# Side-chain edits to a minibinder against a clostridial FMN reductase-like protein

The target is an NADPH-dependent FMN reductase-like domain-containing protein from Clostridia, and the sequence used may be just one domain of it. The binder is a 71-residue miniprotein.

Target sequence: MPRITVLTGSPRMSGNTDMLADAFIVGAKGAGAEVTKISLADKKIHPCIDCQSCFRTKKCVYDDDMTAIYAQLAKTDILVLATPVYFYTFSAQIKAVLDRLHNPARKSFPIIGAALLAVCADSDPETFDPIKSTFSAICEYEGWLNVGCVTVDKVEHKGAIAGNKGLDLARDLGRIAASA

Starting binder: METIYKLKVYEDGNQYVIAVKAIGSSSIDEFFIDEDFFEEFMKLAKFGEDTEITSDEFVELVKKIYKKIRE

A model of the two together, with the target as the first chain:
Amino acid sequence: MPRITVLTGSPRMSGNTDMLADAFIVGAKGAGAEVTKISLADKKIHPCIDCQSCFRTKKCVYDDDMTAIYAQLAKTDILVLATPVYFYTFSAQIKAVLDRLHNPARKSFPIIGAALLAVCADSDPETFDPIKSTFSAICEYEGWLNVGCVTVDKVEHKGAIAGNKGLDLARDLGRIAASA
Amino acid sequence: METIYKLKVYEDGNQYVIAVKAIGSSSIDEFFIDEDFFEEFMKLAKFGEDTEITSDEFVELVKKIYKKIRE
Repeated sequence: MPRITVLTGSPRMSGNTDMLADAFIVGAKGAGAEVTKISLADKKIHPCIDCQSCFRTKKCVYDDDMTAIYAQLAKTDILVLATPVYFYTFSAQIKAVLDRLHNPARKSFPIIGAALLAVCADSDPETFDPIKSTFSAICEYEGWLNVGCVTVDKVEHKGAIAGNKGLDLARDLGRIAASA
Repeated sequence: METIYKLKVYEDGNQYVIAVKAIGSSSIDEFFIDEDFFEEFMKLAKFGEDTEITSDEFVELVKKIYKKIRE
């Protein structure tokens, strides 16, 4: 039974990103996965300062909300990033976590795959091309299976994703991830 | 739950992209396979470029491909 961690990087709770992540979680839990959702909206995660201390200790010098995330990732098989697209890429909240994975402790994490759930207000689907390319590069570098990328455009206001068929796609991706 | 997806396959560099959209939606789910698995995908999919597929059929198709990749 895969252990799935969903990180939501929206700066606000209960928005379109959270709804897309929740649809994924319904699908994954319904298929028998153990799922942990972590919202980064209320987390204090200091950016990596490249001090190199973790290369000796495998512990970051900052004891902030990333400490619990490291602990959760150490028991995670599938990592899911749910994020709005800001300036063609991950939210600052998601990127701070990714940068803190510079810590070599990540090499002991049992992560074998990852999925992307992304939303944007723009109506041009090519808006997602840069984040999908970056996500694919991360998966390739880490040796993670790219489980899939659900993208939903035209959702700006809180709750705009309600009734959007992208929620069906996210639920089905959750069903897939539970078997990956 | 019989959501219907439109299935599209296209080449992107030396990979093949499998894209699905719910009919009438701009939302996309994309999967990438290399050439080594492309023939197996096309055999399992049994579909052409304009194929419609149910959500259950699509989920089972992708599960079979991922199981094959892990072997």

The site on the target includes a strand, C149 to D153, the loop leading into it, and the final helix, K165 to S179. The binder's third strand pairs with that strand through backbone hydrogen bonds, from binder I28 to target T151 and from binder E30 to target C149. The binder's sheet and second helix lie against the target helix.

Nothing here is measured in a lab: every structure and outcome is computed. Each variant is built on the best design so far and compared with it, and all edits are to the binder.

## D56N

The predicted effect of D56N on binding is neutral. In the binder's second helix, D56 forms a salt bridge with target R175. Asparagine, similar in size but uncharged, hydrogen-bonds to the same arginine, so the charge appears dispensable. The edit is not kept.

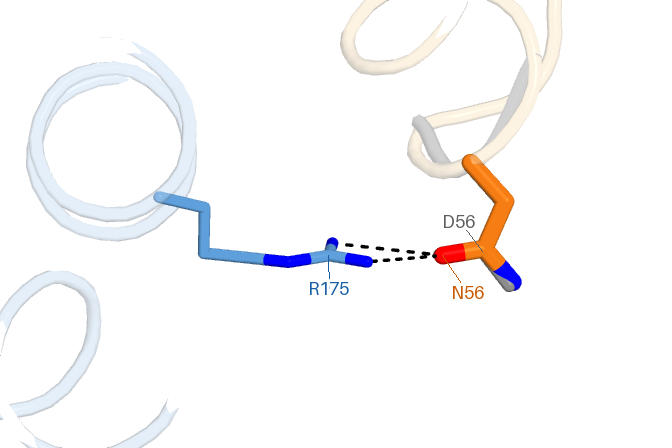
D56N beside target R175, with the old side chain in gray, the new one in orange and target residues in blue. Here and below, any dashes link polar atoms that lie close in one sampled model; the text counts only contacts that most of the models share.

## A22F

With A22F, the complex seems more loosely bound in the model. A22, on the binder's second strand, rests against target K165, and phenylalanine extends that contact to G166 and L169. However, hydrogen bonds from binder Y5 to target D168 and binder E30 to target C149 disappear, as does binder F31's contact with target G148. The ring may wedge the partners apart. Alanine stays.

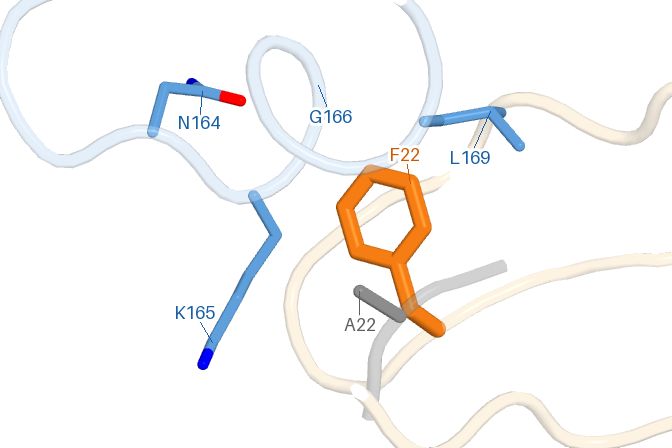
A22F with target N164, K165, G166 and L169.

## V59Y

Carrying V59Y, the modelled complex appears far less stable than the best design so far. V59 sits in the second helix, nestled against target D172, R175 and I176. With tyrosine, the binder has no reliable predicted placement. A space that suits compact valine probably cannot hold a long aromatic side chain, and the edit is dropped.

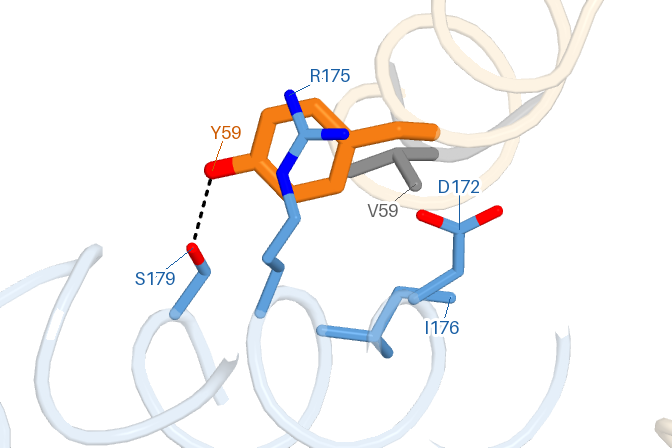
V59Y with target D172, R175, I176 and S179.

## S55N

S55N is predicted to leave the binder's hold on the target much looser. S55, one helical turn before V59, only grazes target R171, D172 and R175. With asparagine, the model cannot settle on how the proteins meet. Serine's light contact may conceal a shortage of room, and serine stays.

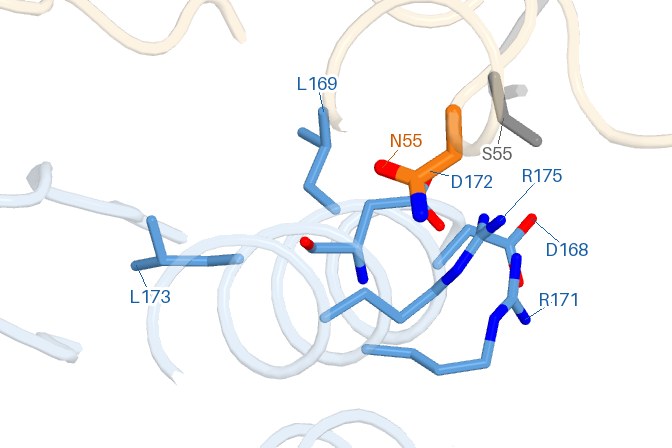
S55N, laid onto the earlier design's pose, with target D168, L169, R171, D172, L173 and R175.

## D56Q

For D56Q, predicted affinity is lower. Glutamine loses the salt bridge to target R175 and finds no lasting partner, while binder V59 also loses touch with that arginine. Since asparagine is tolerated, the likely problem is the extra methylene, which would misplace the amide. D56 stays.

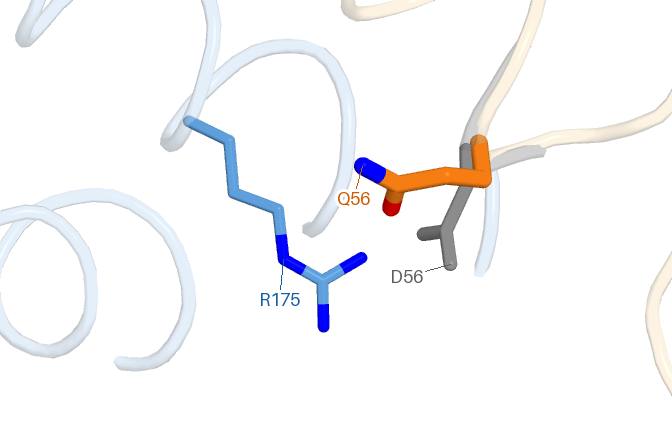
D56Q beside target R175.

## S55W

S55W is predicted to make a far poorer binder. Tryptophan replaces serine's glancing contact with the target helix, and again no trustworthy arrangement emerges. A polar amide and a large ring both fare badly here, which points to size as the shared problem. The edit is dropped.

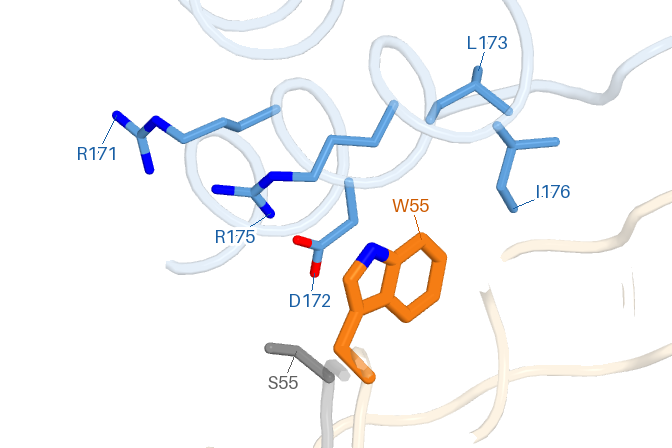
S55W with target R171, D172, L173, R175 and I176.

## F32M and R70Y

Together, F32M and R70Y have a neutral predicted effect on binding. On the third strand, methionine settles against target N146, which F32 only brushes. At the end of the second helix, tyrosine gives up R70's packing and backbone hydrogen bond with target A180 and gains nothing steady. Binder Y66 also loses its contact with target L145 and its backbone hydrogen bonds to N146 and V147. The edits could each be harmless or could offset each other, and neither is kept.

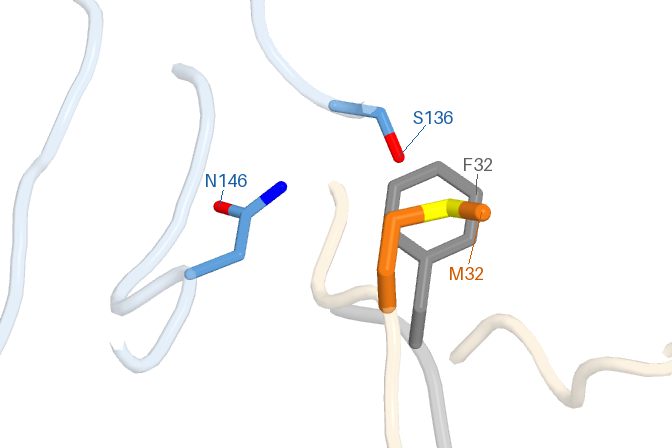
F32M with target S136 and N146.

## Y5F

With Y5F, the modelled complex seems more loosely bound. Y5, on the first strand, lies against target L169 and D172 and hydrogen-bonds to D172 and the backbone of D168. Phenylalanine lacks the hydroxyl and retains only the L169 contact. A ring near these acidic residues may be unfavorable unless it can hydrogen-bond there. Tyrosine stays.

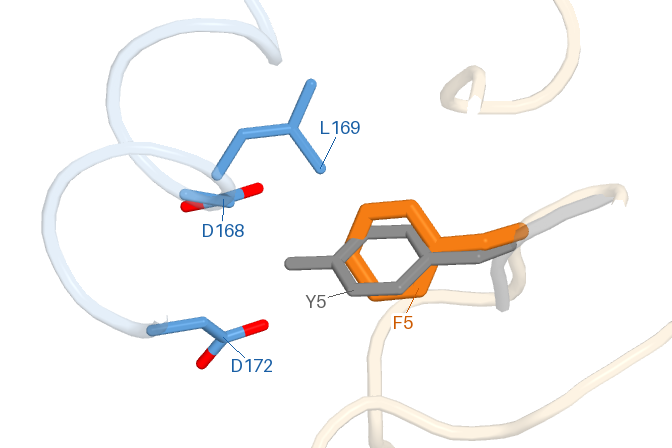
Y5F with target D168, L169 and D172.

## Y5A

Carrying Y5A, the complex is predicted to be about as stable as the best design so far. Alanine makes no steady target contact, and binder Y66 trades its interactions with target N146 and V147 for contact with A180. Y5's hydrogen bonds therefore look dispensable if the ring goes too, though the contacts do not explain why losing so much costs so little. The edit is not kept.

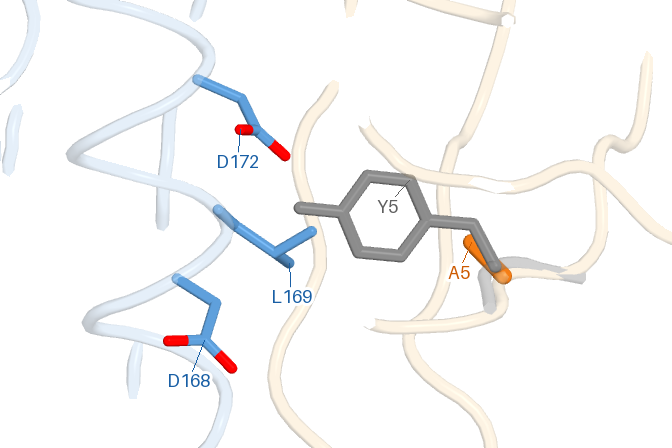
Y5A with target D168, L169 and D172.

## F31Y

F31Y is predicted to tighten the binder's hold. From the third strand, F31 touches target V147, G148, L173 and I176. Tyrosine keeps the hydrophobic contacts with L173 and I176 and shows no new hydrogen bond to the target, so the contacts leave the gain unexplained. This variant becomes the best design so far.

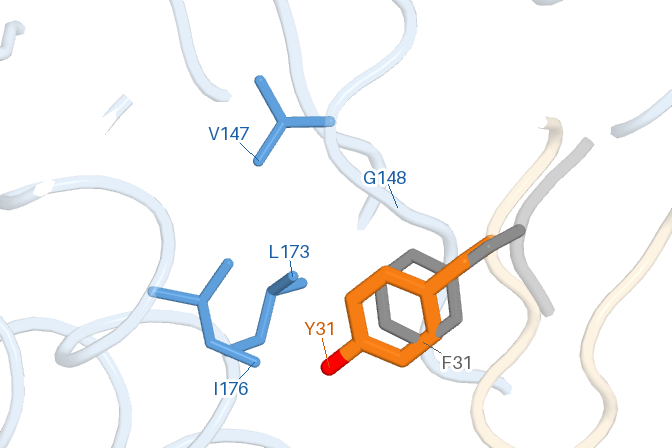
F31Y with target V147, G148, L173 and I176.

## F32T

For F32T, predicted affinity is lower. In the best design so far, F32 lies against target N146, a contact threonine does not sustain. Binder S27 and D29 gain hydrogen bonds to the target strand's backbone, while binder R70 loses one to S179. Methionine does reach N146, so threonine may simply be too short. Phenylalanine stays.

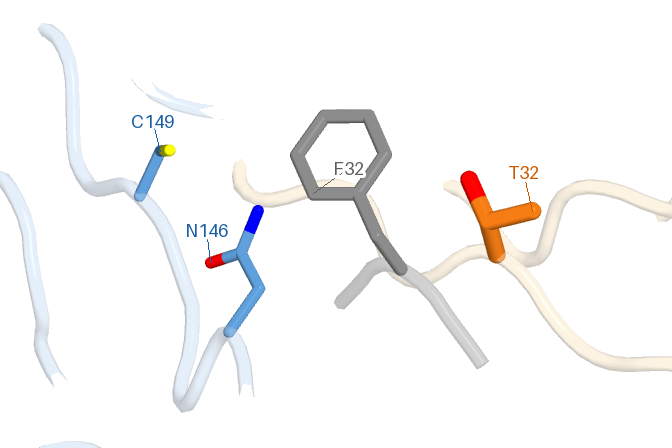
F32T with target N146 and C149.

## S27A and V62M

S27A and V62M together are predicted to make a far better binder. In the loop before the third strand, alanine exchanges serine's hydrogen bond to target N164 for contact with V152. In the second helix, methionine meets target I176, as valine does, and binder Y66 gains contact with target A180. Better nonpolar packing at either position could be responsible, but neither edit is tested alone. Both are carried forward.

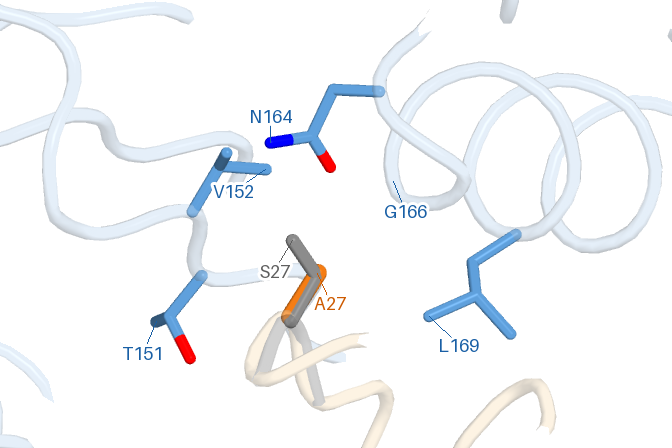
S27A with target T151, V152, N164, G166 and L169.

## E40L

The predicted effect of E40L is neutral. Position 40 lies in the binder's first helix, where neither side chain makes steady contact with the target. A hydrogen bond from binder S55 to target D172 disappears at no evident cost. The edit is not kept.

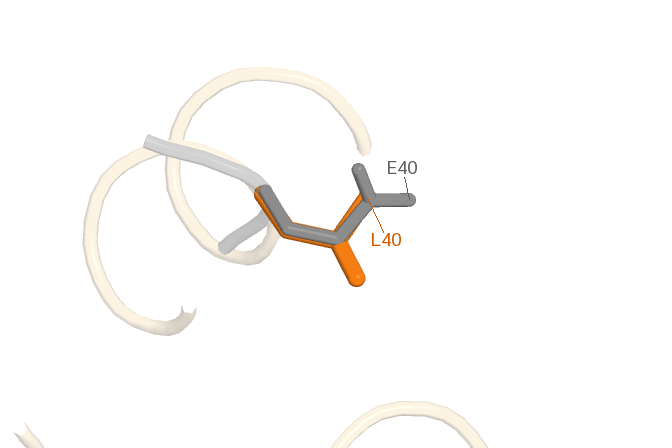
E40L, with no target residue close enough to be drawn.

## D29A

With D29A, the complex seems more tightly bound in the model. On the third strand, D29 presses against target V150 and L169, both hydrophobic, and alanine keeps only L169. Binder T3 gains a hydrogen bond to target D168, while binder Y31 and Y66 lose contact with target G148 and L145, respectively. Removing a carboxylate from nonpolar surroundings plausibly avoids the cost of stripping away its water. This variant becomes the best design so far.

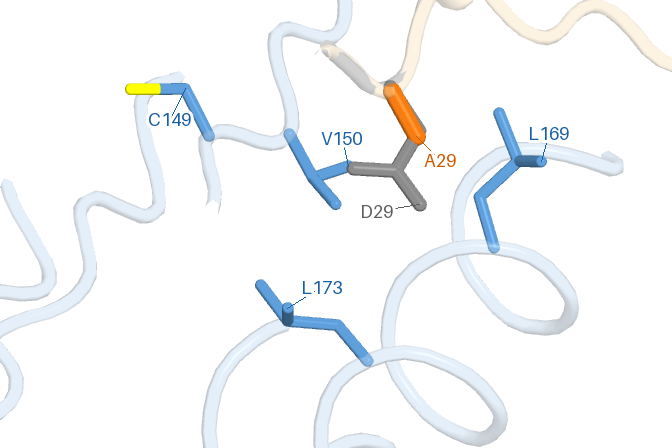
D29A with target C149, V150, L169 and L173.

## A29K and R70Q

Carrying A29K and R70Q, the modelled complex appears far less stable. Before the edits, A29 touches target L169 and R70 hydrogen-bonds to the backbone of target S179. Afterward, the binder cannot be placed with confidence. A long, charged lysine in a hydrophobic spot is a plausible cause, but R70Q's share cannot be separated. Both are dropped.

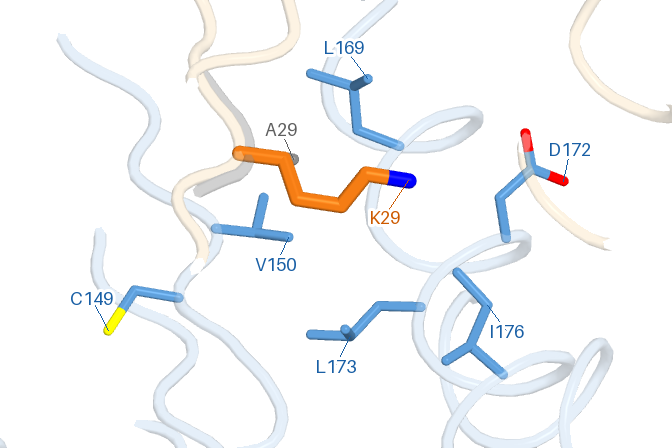
A29K with target C149, V150, L169, D172, L173 and I176.

## R70Y

R70Y alone leaves the predicted hold about as it was. Tyrosine trades the hydrogen bond to target S179 for packing against I112, L145 and A180, while binder Y66 loses A180. This end of the helix seems to accept either kind of contact, and arginine stays.

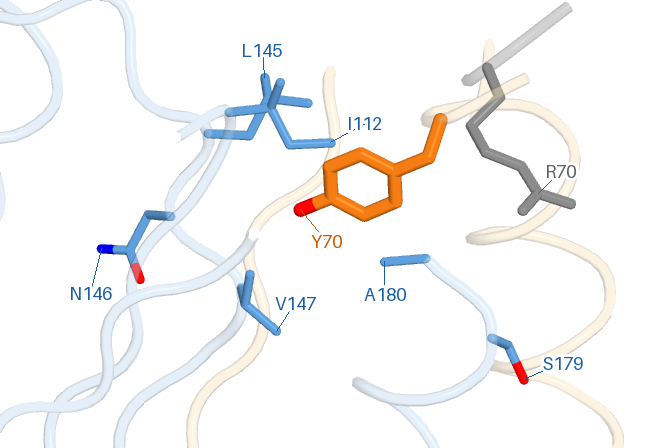
R70Y with target I112, L145, N146, V147, S179 and A180.

## The final design

The best design overall carries S27A, D29A, F31Y and V62M. It is predicted to bind far better than the starting design, with a confidently modelled interface.

Final binder: METIYKLKVYEDGNQYVIAVKAIGSSAIAEYFIDEDFFEEFMKLAKFGEDTEITSDEFVELMKKIYKKIRE

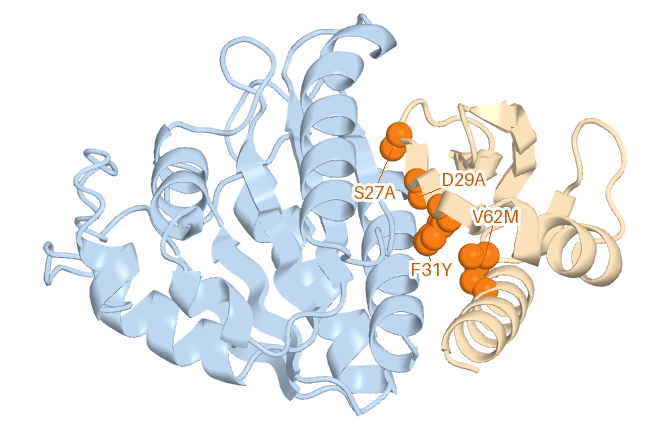
The final complex, with the target in pale blue, the binder in pale orange and side chains that differ from the start as orange spheres.

## What this target wants from a binder

The predictions favor a binder that pairs with the target strand and covers the hydrophobic face of the neighboring helix. Binder I28 and E30 supply the backbone pairing, and E30 adds a salt bridge to target K132. Binder Y31, F58, V59, M62 and Y66 gather around target I176.

On the binder, the models prefer alanine to aspartate at 29, tyrosine to phenylalanine at 31, and A27 with M62 as a pair. Position 32 seems to need enough length to reach target N146, and position 56 a short aspartate or asparagine for target R175. Position 5 accepts tyrosine or alanine but fares worse with phenylalanine. The edits E40L and R70Y make little predicted difference.

The predictions argue against added bulk at binder positions 22, 55 and 59, and suggest avoiding charge at 29. They also give little reason to chase extra contacts: A22F touches more of the target than alanine and fares worse, while F31Y and D29A touch less than the residues they replace and fare better.